The starting design is a 63-residue minibinder whose two helices lie across a largely helical surface of 6,7-dimethyl-8-ribityllumazine synthase from Corynebacterium jeikeium.

Target: MAHNGVADVQLKAGSAYGMTVAVISASWNADITDQLHEHSIAAAKEAGAQVSEWRVAGALELPVAVAAACKRFDAVVANGCVIQGETEHFRVVCDAVTYGLTRAGMDSGTPVGNGVLTVDTHEQAVDRAGGVDAKEDKGRDAAVAAIHTALVLRQIERGV

Starting design: VLTLDEVDELERFRDDVIRRAEAVARKVRDEEKRERDLAELAFHRRSLQGMLDALRAEARAAQ

Folding the sequences together gives this model.
Amino acid sequence: MAHNGVADVQLKAGSAYGMTVAVISASWNADITDQLHEHSIAAAKEAGAQVSEWRVAGALELPVAVAAACKRFDAVVANGCVIQGETEHFRVVCDAVTYGLTRAGMDSGTPVGNGVLTVDTHEQAVDRAGGVDAKEDKGRDAAVAAIHTALVLRQIERGV
Amino acid sequence: VLTLDEVDELERFRDDVIRRAEAVARKVRDEEKRERDLAELAFHRRSLQGMLDALRAEARAAQ
Repeated sequence: MAHNGVADVQLKAGSAYGMTVAVISASWNADITDQLHEHSIAAAKEAGAQVSEWRVAGALELPVAVAAACKRFDAVVANGCVIQGETEHFRVVCDAVTYGLTRAGMDSGTPVGNGVLTVDTHEQAVDRAGGVDAKEDKGRDAAVAAIHTALVLRQIERGV
Repeated sequence: VLTLDEVDELERFRDDVIRRAEAVARKVRDEEKRERDLAELAFHRRSLQGMLDALRAEARAAQ
């Protein structure tokens, strides 16, 4: 039984059988983004999805790549890591990425799981990337959210 | 492989995302930081143009 403010979303193994999922991750801050990427893939495969994966240079490249994937896949997961102390452009990058990922999903009707970490410190990013002793697993959670939303959309279309 | 129409749609989408980021950057009060932010966005626009050009070439070859 879960008590957190986030929906206690659990995917049954194989519940996404036949679903196509794209996992697209920025390469900047690779120690973080590699882990987000791998955890998203693992979650999608555990659910039974067919996974395709791509890497892009940075977070600002995510919206276009995700929008392209939204035209071909049942669900898309976007991962990245933007740390305030490492970029002078933090606010500009975070706003553009959030806007672009939201638009990609809304314009296509394809769910987009947002695994882009926007944090103040590298330690905060490590704590959310699902490693040993991490508090959160953002890469996994983003994949679960995208797949669950895709399943809900199928139910809405069936009227159930 | 995307169609040429789909690549055109992505190009308009890229322009919209960058235009929004430029609007945010123009509100930066420090002139030197504002100029750096806008130059960074111009670089990313060119980088994304390379991706779009490659997608368009692939779409044309698939005709």

The binder's first helix sets Leu10, Phe13 and Val17 against a patch that includes target Val64, Ala67, Ala96 and Gly100. Its second helix runs past target His89, Leu60 and Glu61. All structures and binding effects here are predictions, not measurements, and may be mistaken.

## Trial 1

What happens with T3Y, D16I and R20P? Predicted binding is far weaker, and the binder cannot be placed reliably. The mutations remove salt bridges from Asp16 to target Arg103 and from Arg20 to target Asp95. Proline, lacking a backbone amide hydrogen, may also disrupt the helix.

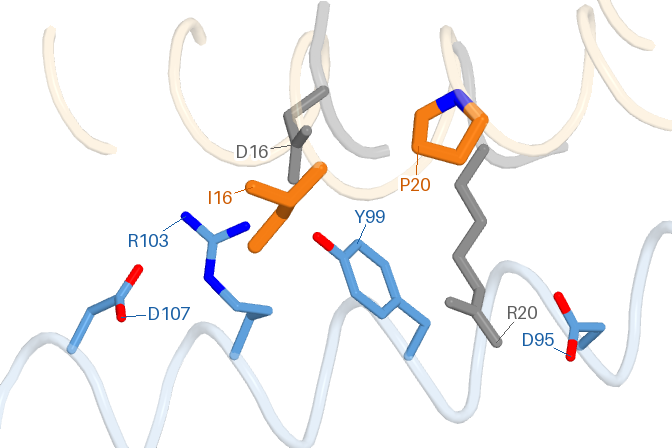
D16I and R20P overlaid on the parent pose, with old side chains gray, new ones orange, and target Asp95, Tyr99 and Arg103 blue. Each close-up shows one of several predicted models, with close polar atoms joined by dashes; the discussion ignores those that don't recur across predictions.

## Trial 2

How do E40Q and L48F fare? The variant scores far below the parent sequence, with no dependable placement. Glu40 lay against target His89, and Leu48 against target Glu61 and Val64, where a rigid ring may not fit.

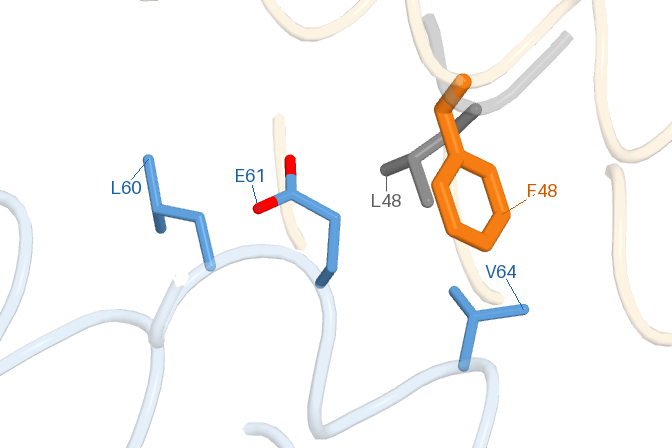
L48F beside target Leu60, Glu61 and Val64.

## Trial 3

Do the hydrophobic mutations D16L, A21F and H44L help? Predicted affinity is much lower, and the binding arrangement is uncertain. Leucine cannot reproduce the hydrogen bonds from Asp16 to target Tyr99 or from His44 to target Glu61, and Phe21 needs much more room than alanine.

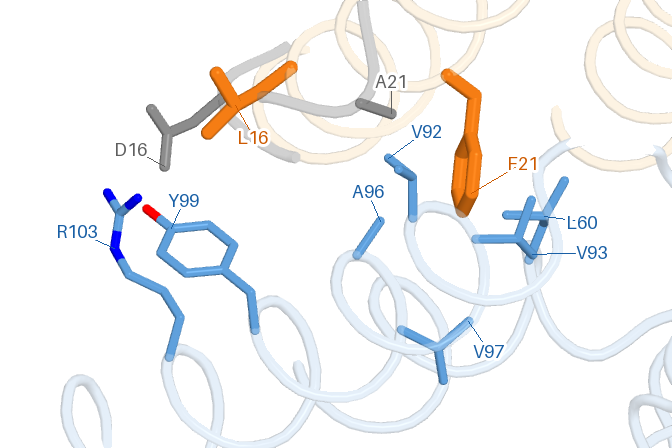
A21F and D16L near target Val92, Ala96, Tyr99 and Arg103.

## Trial 4

What about F13Q, A21E and D37E? This is expected to be a far weaker binder, with no clear position on the target. Phe13 nestled among target Pro63, Val64, Ala67 and Gly100, a nonpolar surface that glutamine probably suits poorly, though either new glutamate could also contribute.

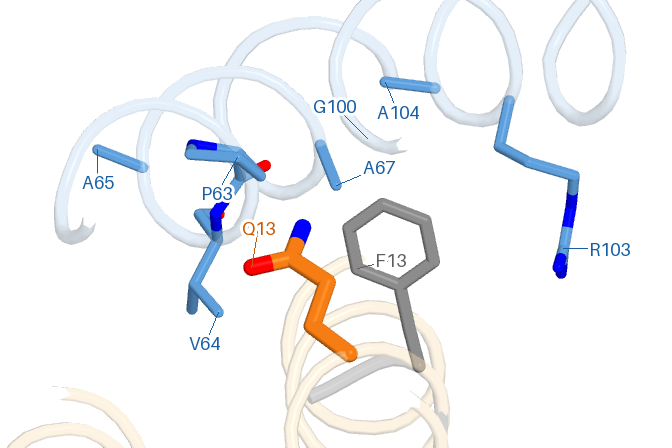
F13Q overlaid on the parent pose, among target Pro63, Val64, Ala67 and Gly100.

## Trial 5

Do R14K and E40D, which preserve charge, make a difference? They are predicted to diminish binding. Lys14 keeps the arginine's contact with target Val64, but the shorter Asp40 only grazes target His89, suggesting that reach matters there.

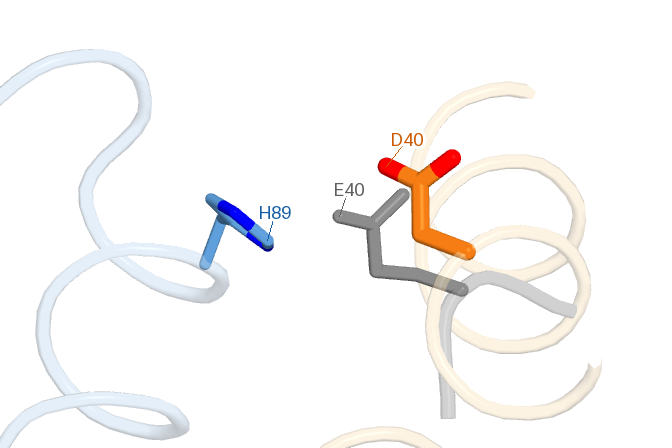
E40D beside target His89.

## Trial 6

Where do V24I, K27Q and K33H lead? Predicted affinity is higher, and all three mutations enter the parent sequence. The larger Ile24 keeps target Val92 and also reaches Asp95, while binder Val17 gains target Pro63. Position 27 makes no lasting contact either way, and His33 gives up lysine's hydrogen bond to the target's Glu88 backbone. The added packing may outweigh that loss, but no mutation is tested alone.

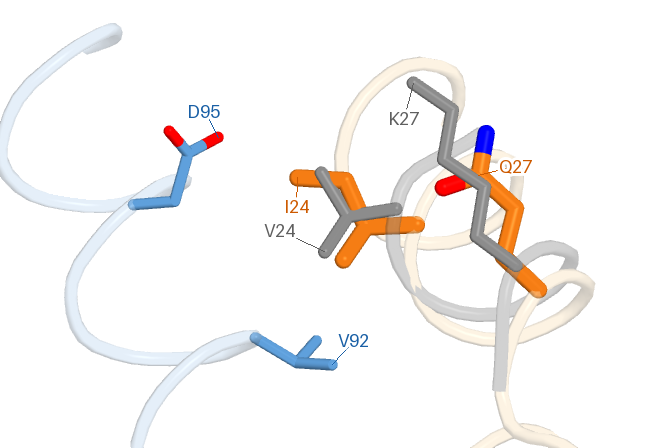
V24I and K27Q with target Val92 and Asp95.

## Trial 7

What follows from L10M, V28N and D37V? The variant scores far below the new parent sequence. Met10 loses leucine's contact with target Ala68, and Asn28 leaves target Glu88. Val37 still meets target His89 but cannot hydrogen-bond to it as aspartate did. These losses plausibly add up.

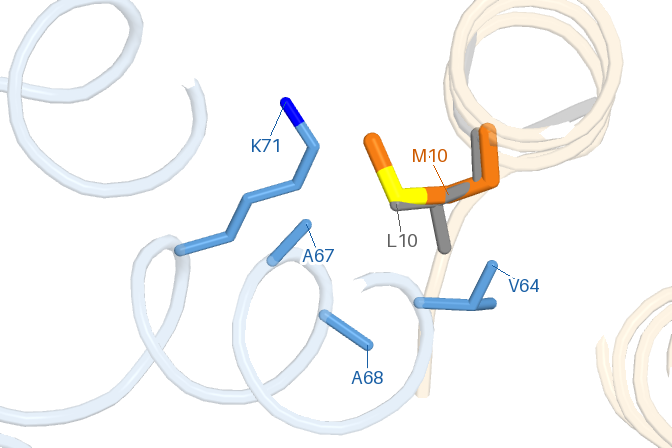
L10M near target Ala67, Ala68 and Lys71.

## Trial 8

How does the design respond to V17F, A21G and V28P? Predicted binding is much weaker. Positions 17 and 21 lose target Ala96, and Pro28 loses target Glu88. Glycine may also loosen the helix, and a new hydrogen bond and salt bridge to target Arg91 apparently do not compensate.

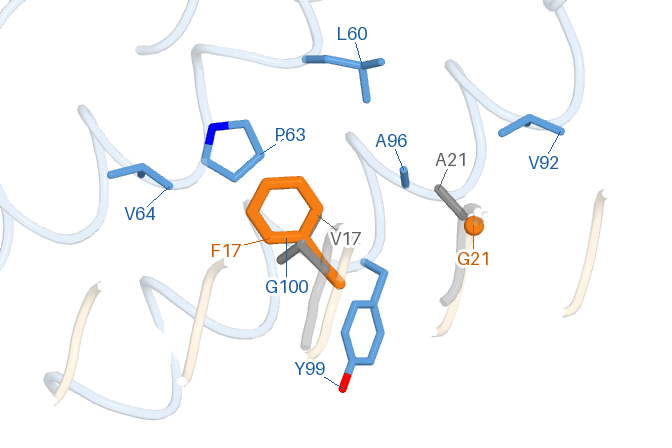
V17F and A21G near target Pro63, Val92, Ala96 and Tyr99.

## Trial 9

Does the interface favor R20L, V28L and E40I? Predicted affinity is far lower. All three positions still touch the target, but Leu20 forfeits the salt bridge to target Asp95 and Ile40 the hydrogen bond to target His89. Binder Asp16 also leaves target Tyr99. Nonpolar contact seems a poor substitute for these polar links.

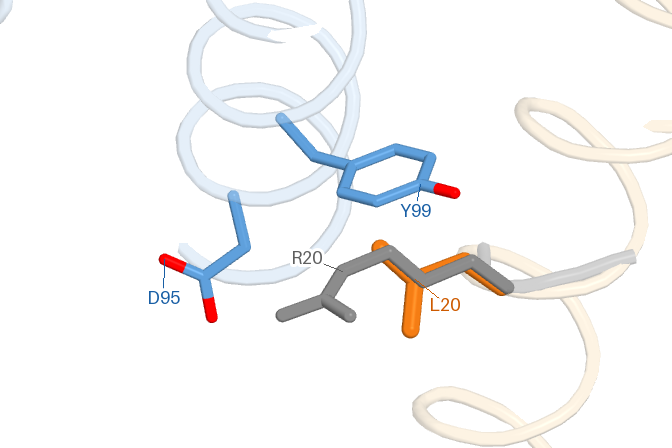
R20L beside target Asp95 and Tyr99.

## Trial 10

What do R20E, H33K and M51L do together? They are predicted to diminish binding. Lys33 restores its hydrogen bond to the target's Glu88 backbone, but reversing the charge at position 20 removes the bridge to target Asp95. The shorter Leu51 keeps target Val64 while losing Ala65.

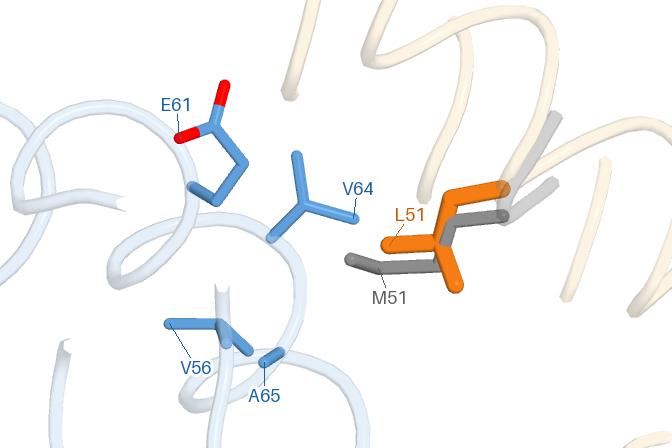
M51L near target Glu61, Val64 and Ala65.

## Trial 11

Is there room for V1W and L48F? The variant is expected to be a much weaker binder, and its placement is unresolved. Val1 bonded to target Arg72 through its backbone. Trial 2 ended similarly, which casts suspicion on the shared L48F.

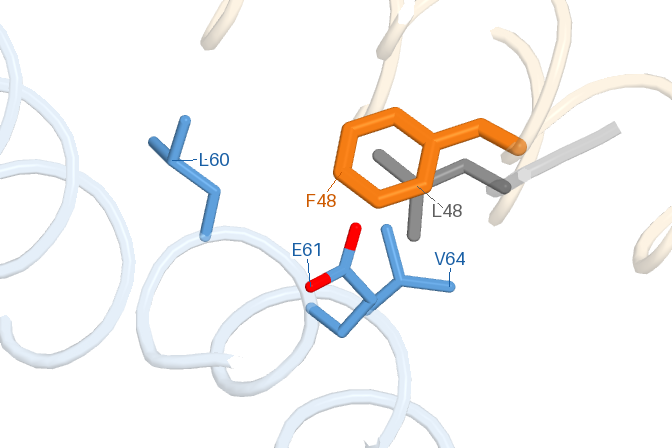
L48F with target Leu60, Glu61 and Val64.

## Trial 12

What comes of redistributing charge through E6I, A25E and D37R? Predicted binding is far weaker. Glu25 gains hydrogen bonds to target Glu88 and His89, but Arg37 trades aspartate's bond to His89 for contact with target Thr87. The binder shifts, and Ile6, Glu9 and Val1 lose their links to target Lys71 or Arg72. Gains at one end may cost the other.

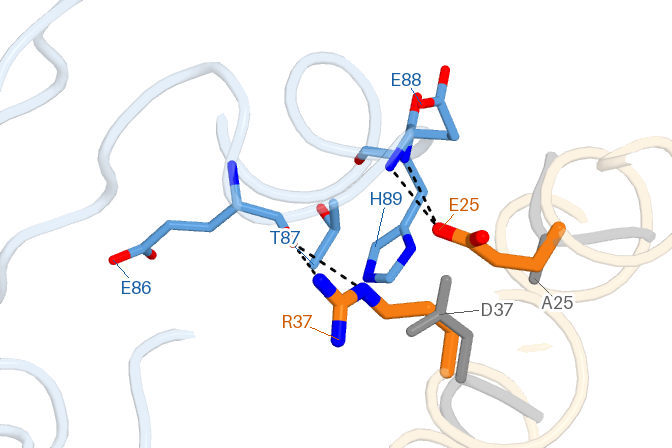
D37R and A25E near target Thr87, Glu88 and His89, with the old binder overlaid on the new pose.

## Trial 13

How about two glutamines, A21Q and E40Q? The pair scores far below the parent sequence. Gln40 retains the hydrogen bond to target His89. Gln21 presses against target Asp95 and Ala96, while binder Asp16 and Val17 lose target Tyr99 and Pro63, respectively. Bulk at position 21 may lever the helix away.

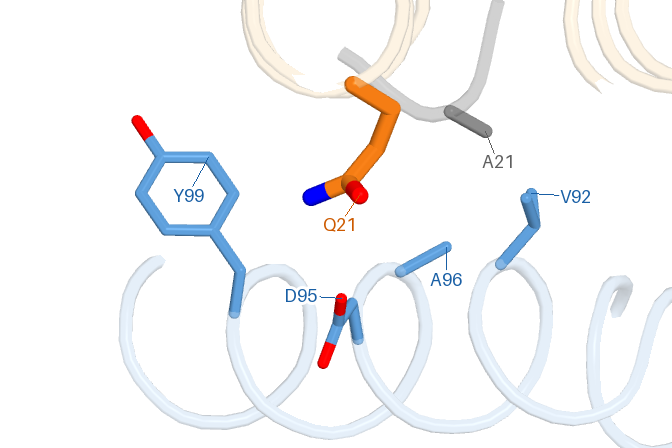
A21Q near target Val92, Asp95, Ala96 and Tyr99.

## Trial 14

What is the effect of V1L, E6K and V17I? Predicted affinity is much lower. Leu1 loses the backbone hydrogen bond to target Arg72, and Ile17 exchanges target Ala96 for Gly100. Lys6 puts a positive charge beside target Lys71, which is probably unfavorable.

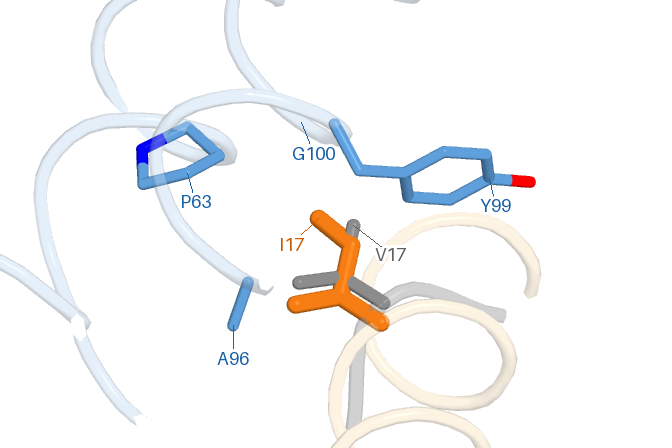
V17I among target Pro63, Ala96, Tyr99 and Gly100.

## Trial 15

Which way do E9I and L48F move the design? They are predicted to diminish binding greatly, leaving no trustworthy placement. Isoleucine cannot replace Glu9's salt bridge to target Lys71. L48F now accompanies this result with three different partners, strengthening the inference that the ring fits poorly.

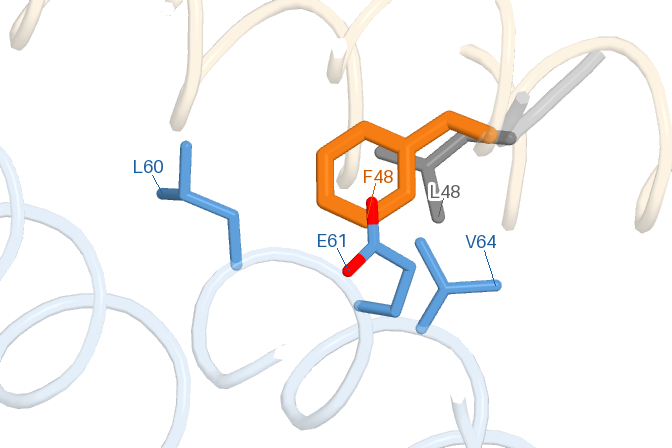
L48F near target Leu60, Glu61 and Val64.

## Trial 16

Do R14V and S47Y pay off? Predicted binding is far weaker. Val14 still meets target Val64, and Tyr47 contacts target Glu61 more fully than serine did. The cost may lie elsewhere: binder Phe13 loses target Val64, and binder Leu2 loses target Lys71 and Arg72.

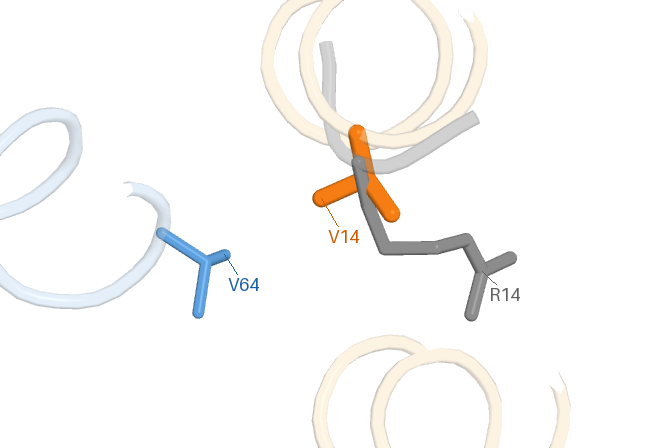
R14V beside target Val64.

## Trial 17

What should we expect from T3D, L41F and M51W? The variant scores far below the parent sequence. Asp3 loses only a glancing contact with target Arg72, while Phe41 adds target Leu60 and Trp51 adds target Ala68. The contacts do not explain so large a drop.

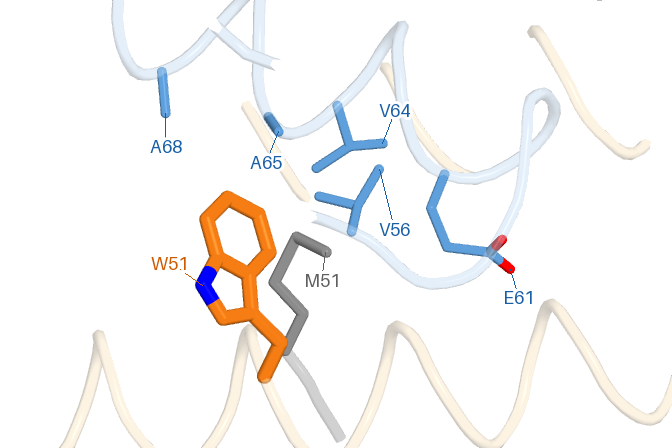
M51W near target Val64, Ala65 and Ala68.

## Trial 18

How do L41N and G50A compare? They are predicted to boost binding, and both are kept. Asn41 gives up leucine's contact with target Val92 and only brushes His89, while position 50 still has no stable target contact. The binder shifts, losing Val1's bond to target Arg72 but forming salt bridges from Glu6 to target Lys71 and from Glu9 to target Arg103. The new seating may help, as may alanine's greater preference for helices, but the effects cannot be separated.

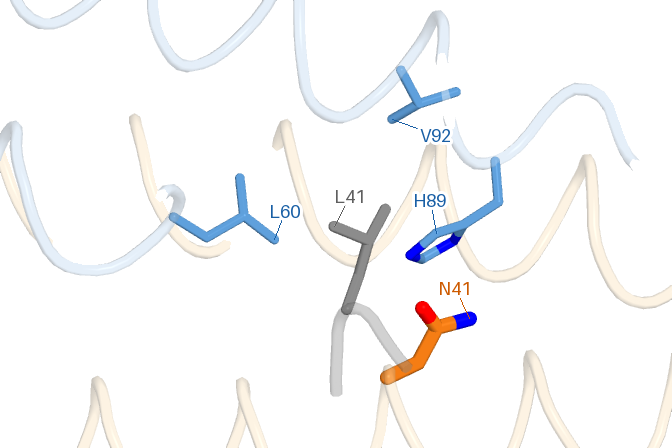
L41N near target Leu60, His89 and Val92.

## What the target wants

The best design comes from trial 18 and carries V24I, K27Q, K33H, L41N and G50A. It scores far above the starting design, and its interface is modelled with confidence.

Final design: VLTLDEVDELERFRDDVIRRAEAIARQVRDEEHRERDLAENAFHRRSLQAMLDALRAEARAAQ

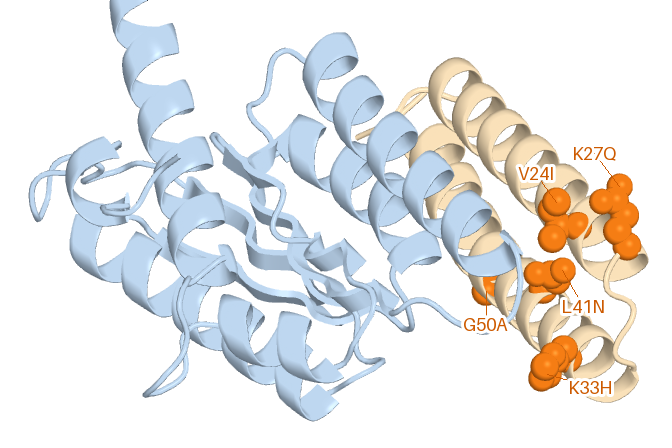
The final complex, with the target pale blue, the binder pale orange and side chains changed from the start as orange spheres.

The predictions favor a hydrophobic center of closely fitting side chains. Binder Phe13 rests on target Pro63, Ala96, Tyr99 and Gly100, flanked by binder Leu10 and Val17. On the second helix, Leu48 meets target Glu61, and the long, flexible Met51 also reaches target Val64 and Ala65.

Around this center, they favor matched polar partners. Binder Glu6, Glu9 and Glu58 pair with target Lys71, Arg103 and Arg72, and binder Arg36 with target Glu86. Binder His44 and Ser47 hydrogen-bond to target Glu61, while binder Asp37 and Glu40 sit against target His89.

Because every trial combines mutations, the cautions remain inferences. The predictions favor keeping binder Arg20 and Ala21, and avoiding phenylalanine at 48, a positive charge at 6, and new prolines or glycines within helices. Extra contact alone is a poor guide: the best design has a polar residue at 41 that scarcely meets the target.